# Editing a nanobody against a bacterial DUF4357 protein

The target is a bacterial DUF4357 domain-containing protein, possibly just one domain of it: MLQEFIGNARLLVNTLGYKSFDTLEESSVGQQDEPTCFFIKTAKGADARGLVVADGFAVLKGSAIAASVVPSMAKSLSRLRDSLFEKGIVDAEFHFVKDHIFTSPSLAASVVLGRNANGRAVWKTAGNRALRDVEEDGLA

The starting nanobody, numbered sequentially along its chain: QVQLVESGGGLVQPRGSLRLSCAASGFDLAYYPPSWYRQAPGKEREMVSTIIPSGKPINYSDSVKGRFTISRDNAKNTVYLHMNSLKPEDTAVYYCNAGGKKRGPWGQGTQVTVSS

The predicted pose of the binder on its target:
Amino acid sequence: MLQEFIGNARLLVNTLGYKSFDTLEESSVGQQDEPTCFFIKTAKGADARGLVVADGFAVLKGSAIAASVVPSMAKSLSRLRDSLFEKGIVDAEFHFVKDHIFTSPSLAASVVLGRNANGRAVWKTAGNRALRDVEEDGLA
Amino acid sequence: QVQLVESGGGLVQPRGSLRLSCAASGFDLAYYPPSWYRQAPGKEREMVSTIIPSGKPINYSDSVKGRFTISRDNAKNTVYLHMNSLKPEDTAVYYCNAGGKKRGPWGQGTQVTVSS
């Protein structure tokens, strides 16, 4: 059996809730087949869902990015946000119309929030646990 | 107080031109993505165009592409809609909005009438 017990990448390509061959029968401790979902939600319009994936961090279809940005936002982040609109990945209502993989959780969070952000701190589970804490509790 | 004020509407002949202005007060428009909307009699309010904080237009409705241009002047805290080649179908009340998703703040609107 080459399956990891906890926290190894569960590939989720285009939709939330995909299941893969990852965990076989558990005898006493529950094991999830589904990847842990992380959230950002703010009063300023960010409302995003994301997953850790093998090659980065996926922001899921239907996620909203903040429409307003901060004055100090880096030009490279501004150009990245512009390119998402130009490529049709984010629509004129500021929602992802398809899943998109960013190279890191911090880059994904920064795009979503319209400011620099520490993704390991700001991406949180439904139980309000930061990505950092989830990774430290049992994920390699 | 947060406020948007549209101006520049009026009566214009077909194929004419008009520039609408939306002046913001009480907040800095430079960090927002203002949109122009319009509402023709008996129709729902529809998005015309949006300009994001970087200054890039990201949406024009198909009915106005190539004829209308959205722009902004951050020093004047103002967004513009430059309207060329006007048609009777462009007759509507034009509104600006700073929040994007039809959320406030809204301006009071400015009437554009293109004679038939």

Every structure and outcome here comes from a structural model, so the effects are plausible predictions that no experiment has checked.

## CDR2 and the target's hydrophobic patch

Q: The starting design is the first reference, the design a trial has to beat. In its CDR2, I58 rests against the target's F85, A92 and F94. What does I58M do?

A: It ranks worse, and the model cannot place the variant on the target with confidence. Methionine is hydrophobic too, but its flexible, unbranched chain may fit this patch less snugly. I58 stays.

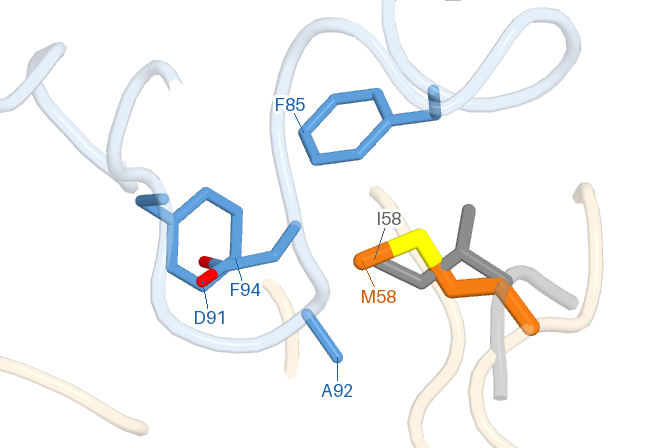
I58M laid onto the reference's pose near the target's F85, A92 and F94, with the old side chain gray, the new one orange and target residues blue. In every panel, a dashed line is a polar contact in that particular model; the discussion ignores those that don't recur across predictions.

Q: The next trial pairs I58L, at the same patch, with G99Q in CDR3, where the glycine has no lasting contact with the target. How does the pair fare?

A: The modelled interface deteriorates, again without a reliable placement. Leucine branches farther from the backbone than isoleucine, and glutamine restricts a loop more than glycine does. Either could be responsible, and neither is kept.

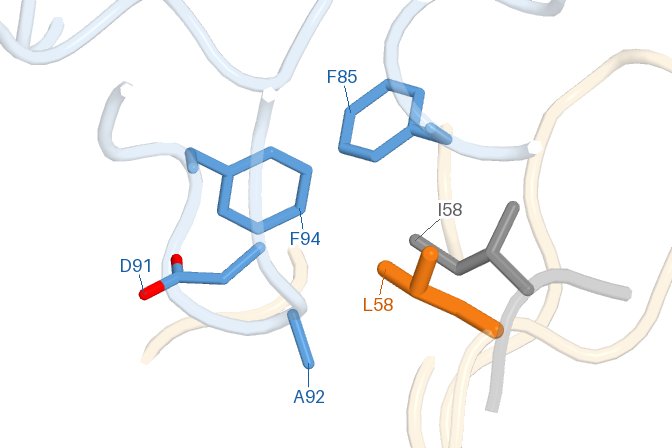
I58L beside the target's F85, A92 and F94.

## CDR1, CDR2 and the target's helix and loops

Q: In CDR1, Y31 touches the target's P71 and forms a backbone-to-backbone hydrogen bond with the target's V69. What follows from Y31L?

A: The edit is predicted to be harmless, ranking about level with the reference, although its placement is uncertain. A backbone bond needs no particular side chain, which may explain the tolerance. With nothing gained, Y31 remains.

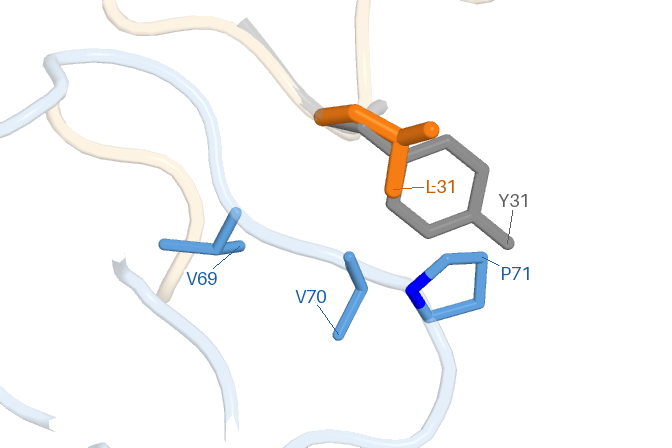
Y31L next to the target's V69, V70 and P71.

Q: The binder's P33 lies against the target's A67 and F94, and its I52 against the target's F85 and F94. What happens with P33Y and I52T together?

A: The modelled interface improves greatly, and this design becomes the reference. Y33 contacts the target's F85 and F94 and hydrogen-bonds to R81 and D82 on the target's helix, while T52 sits against D82.

The nanobody also settles differently. Its Y31 gains contact with the target's V69, its Y37 hydrogen-bonds to the target's E93, and its K101 forms a backbone hydrogen bond with E93 as well. The binder's K56 loses contact with D82, and its I58 with F94.

Tyrosine plausibly suits a spot where aromatic and charged target residues meet, and the smaller threonine may leave it room. This trial alone cannot divide the credit.

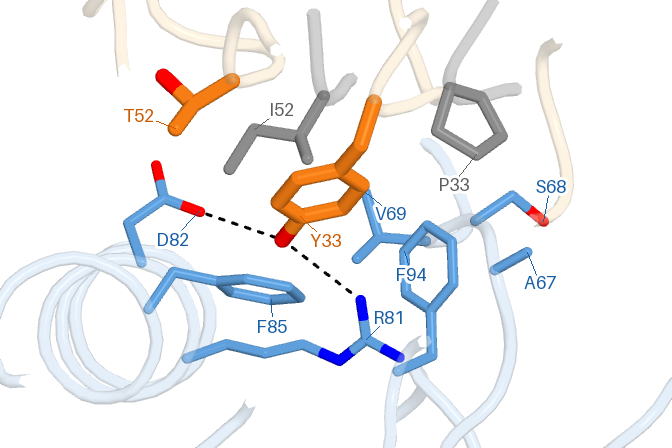
P33Y and I52T among the target's A67, R81, D82, F85 and F94.

Q: The binder's Y33 now touches the target's F85 and F94 and hydrogen-bonds to R81 and D82. What if Y33F removes just its hydroxyl?

A: The variant ranks far worse and has no dependable placement. Since the ring is still there, the hydroxyl and its hydrogen bonds appear to be important. Y33 is retained.

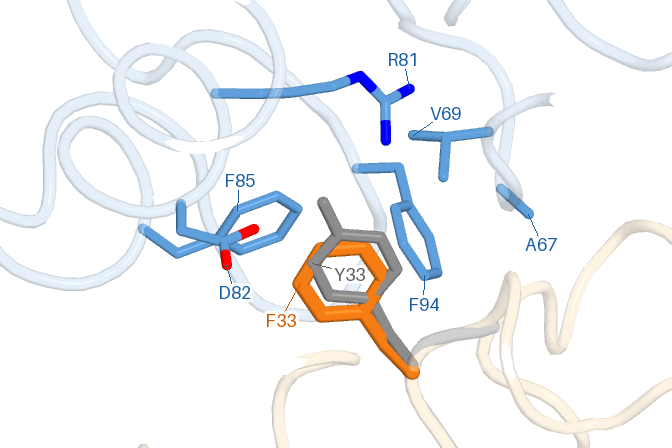
Y33F laid onto the reference's pose, with the target's R81, D82, F85 and F94.

Q: And Y33N, which puts a short amide in place of that same hydrogen-bonding ring?

A: It is predicted to be harmful, though less so than Y33F, and is dropped. N33 still touches the target's F85 and F94, and the binder's R103 picks up F94, but the bonds to R81 and D82 are gone. Asparagine is probably too short to make them. The contacts do not explain why it fares better than phenylalanine.

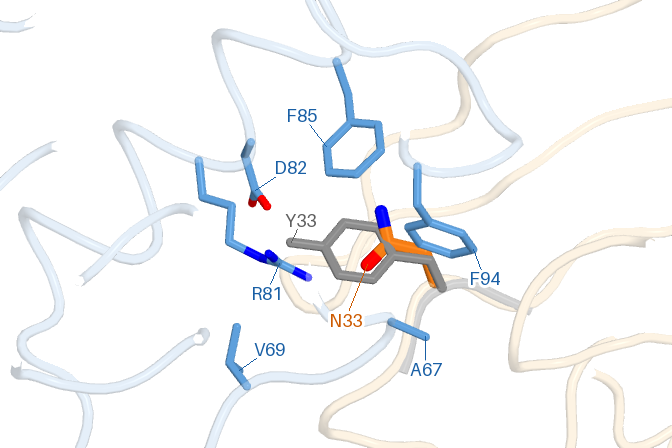
Y33N near the target's R81, D82, F85 and F94.

Q: The binder's Y32 leans on the target's S68, and its T52 on the target's D82. What comes of Y32D with T52F?

A: The modelled interface deteriorates sharply, and no trustworthy arrangement emerges. Phenylalanine might crowd the binder's Y33 or sit poorly against the charged D82, while aspartate might be unwelcome beside S68. The effects cannot be separated, and both edits are discarded.

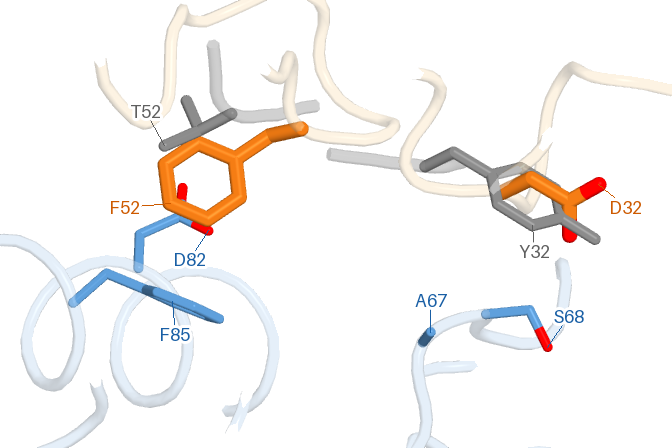
Y32D and T52F with the target's A67, S68, D82 and F85.

Q: The binder's Y33 links the target's R81 and D82 with F85 and F94, while P53 in CDR2 only grazes D82. How do Y33Q and P53K rank together?

A: Far worse, with the placement left unresolved. A lysine near the acidic D82 might look attractive, but this variant gives up both the tyrosine's contacts and a proline that may shape CDR2. The reference stands.

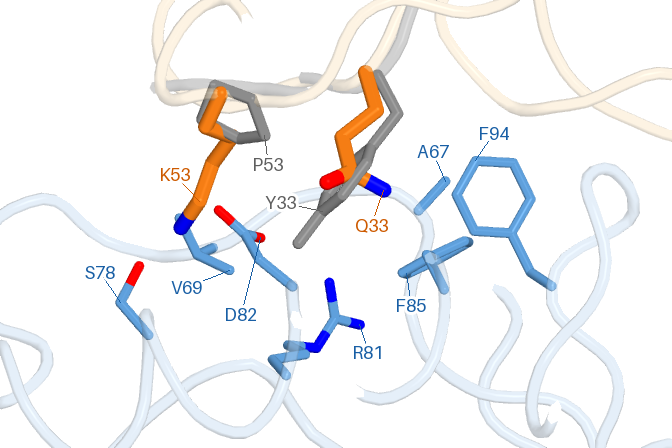
Y33Q and P53K laid onto the reference's pose, near the target's S78, R81, D82, F85 and F94.

Q: The binder's Y31 touches the target's V69 and P71 and keeps its backbone bond to V69, while Y33 bonds to R81 and D82 beside the target's phenylalanines. What about Y31L with Y33F?

A: The pair is predicted to be very harmful, and the model finds no convincing fit. Y33F alone did similar damage, whereas Y31L was neutral in the starting design, so the missing hydroxyl at 33 is the likelier cause. Neither is adopted.

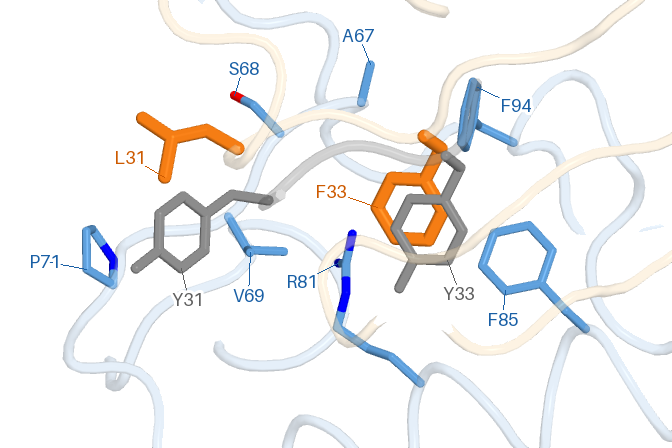
Y31L and Y33F beside the target's V69, P71, R81, F85 and F94.

Q: Y33P restores the starting proline while keeping T52. What is the effect of replacing the residue that meets the target's R81, D82, F85 and F94 in this way?

A: The design ranks far worse and cannot be placed reliably. I52T alone therefore does not deliver the earlier gain, which seems to require Y33. Whether threonine adds anything alongside the tyrosine remains open. Both stay in the reference.

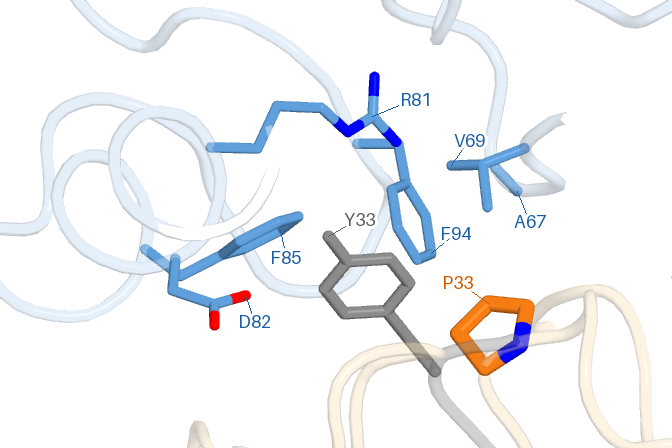
Y33P with the target's A67, R81, D82, F85 and F94.

Q: The binder's Y32 lies against the target's S68. What does Y32K do?

A: The edit is predicted to be helpful and joins the reference. K32 still touches S68, but the nanobody moves on the target. Its Y33 now meets S68 too and its I58 settles against the target's A92, while its Y37 and K101 lose their hydrogen bonds to the target's E93.

A slender, flexible side chain may let CDR1 seat more comfortably. The lysine forms no salt bridge, so the contacts leave the role of its charge unclear.

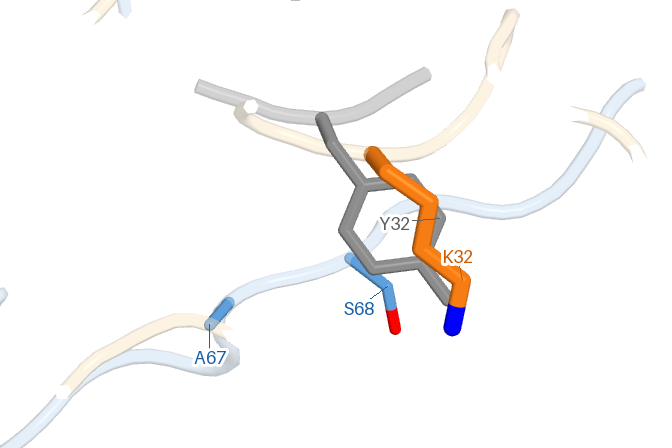
Y32K beside the target's A67 and S68.

## CDR3 and the target's E93–H95 loop

Q: In CDR3, K101 lies along the target's E93, F94 and H95. How does K101R, which keeps the positive charge, compare?

A: It ranks better and is carried forward. R101 keeps the contacts with E93 and F94, gives up H95, and hydrogen-bonds to the backbone of G45 in a target strand. Arginine's longer reach and broad, hydrogen-donating tip probably make that bond possible.

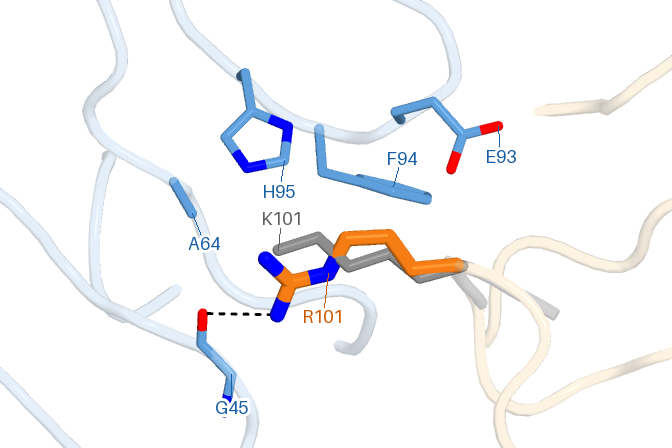
K101R among the target's G45, E93, F94 and H95.

## CDR1, CDR3 and the target's A67–P71 loop

Q: The binder's Y31 now covers the target's V69, V70 and P71, with its backbone bond to V69, while G100 in CDR3 just brushes the target's A67 and F94. What do Y31R and G100P do together?

A: The modelled interface deteriorates badly, and both are rejected. R31 keeps the backbone bond and touches V69 and P71 but not V70, and P100 rests on A67. Elsewhere, the binder's P53 gains the target's V69 and its K56 trades D82 for E86. Its Y33 loses S68, and its I58 loses A92.

Arginine may cover the nonpolar loop less well, or proline may distort CDR3 just before R101. Neither edit is tested alone.

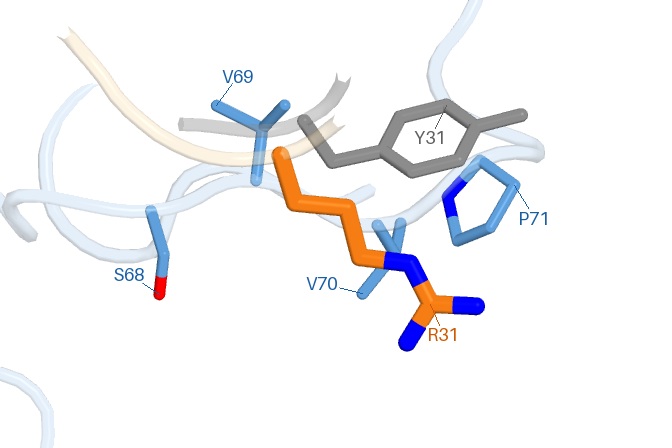
Y31R beside the target's S68, V69, V70 and P71.

Q: In the current reference, Y33 touches the target's A67, S68, F85 and F94 and hydrogen-bonds to R81. What does Y33Q do by itself?

A: It is predicted to be very harmful, so Y33 stays. Q33 keeps F85 and F94 but loses A67, S68 and the bond to R81. The binder's K32 trades its packing against S68 for a hydrogen bond, its T52 bonds to D82, and its P53 meets V69. Its Y31 loses V70, and its I58 loses A92.

The new hydrogen bonds apparently cannot replace what tyrosine supplies. As with asparagine, a polar tip without the ring falls short.

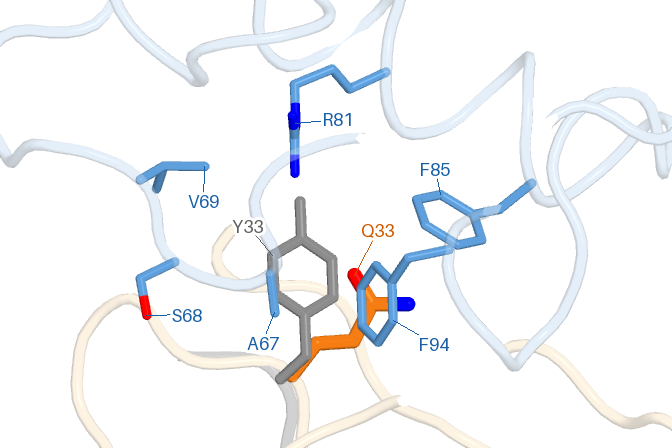
Y33Q among the target's A67, S68, R81, F85 and F94.

Q: With K32 and R101 in place, and Y33 making those same contacts and its bond to the target's R81, how does Y33F fare?

A: It ranks far worse once more, without a credible placement, and is not kept. The hydroxyl appears to matter in this setting too.

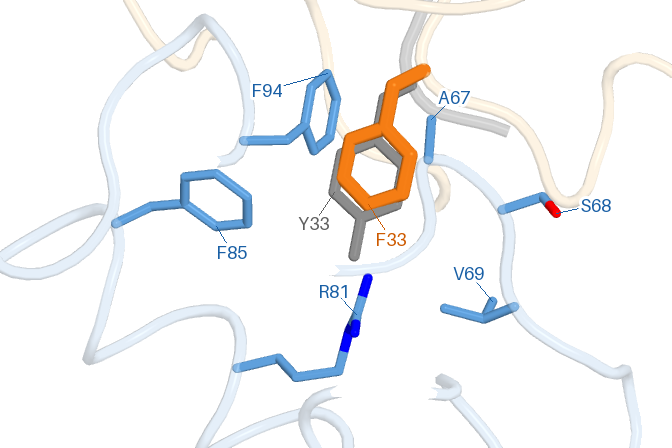
Y33F near the target's A67, S68, R81, F85 and F94.

## The whole interface

The best design carries Y32K, P33Y, I52T and K101R. It ranks far better than the start, and its interface is predicted with confidence.

Its sequence is: QVQLVESGGGLVQPRGSLRLSCAASGFDLAYKYPSWYRQAPGKEREMVSTITPSGKPINYSDSVKGRFTISRDNAKNTVYLHMNSLKPEDTAVYYCNAGGRKRGPWGQGTQVTVSS

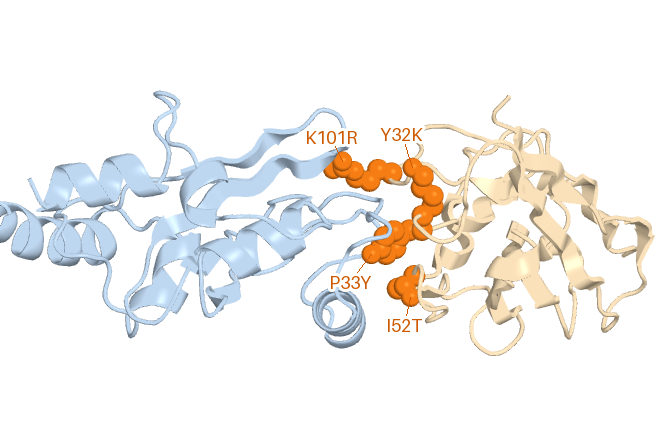
The final complex, with the target pale blue, the binder pale orange and the side chains that differ from the start as orange spheres.

## What this target wants

Above all, the predictions favor tyrosine at binder position 33, with a ring against the target's F85 and F94 and a hydroxyl within reach of R81. They also favor lysine over tyrosine at 32, beside the target's S68, and arginine over lysine at 101, where it reaches the backbone of the target's G45.

The other modelled contacts are less thoroughly tested. The binder's Y31 holds the target's V69–P71 stretch, partly through its backbone. The binder's small polar T52 and S54, along with K56, surround the target's D82. Its I58 provides a branched hydrophobic side chain against the target's F85 and A92, and its N59 and framework M47 also touch A92.

The predictions argue against phenylalanine, asparagine, glutamine or proline at 33, and against methionine at 58. The pairs I58L with G99Q, Y32D with T52F, and Y31R with G100P are also disfavored, though no single edit in them can be blamed. P53K is seen only alongside a damaging edit at 33, so its own effect is unknown.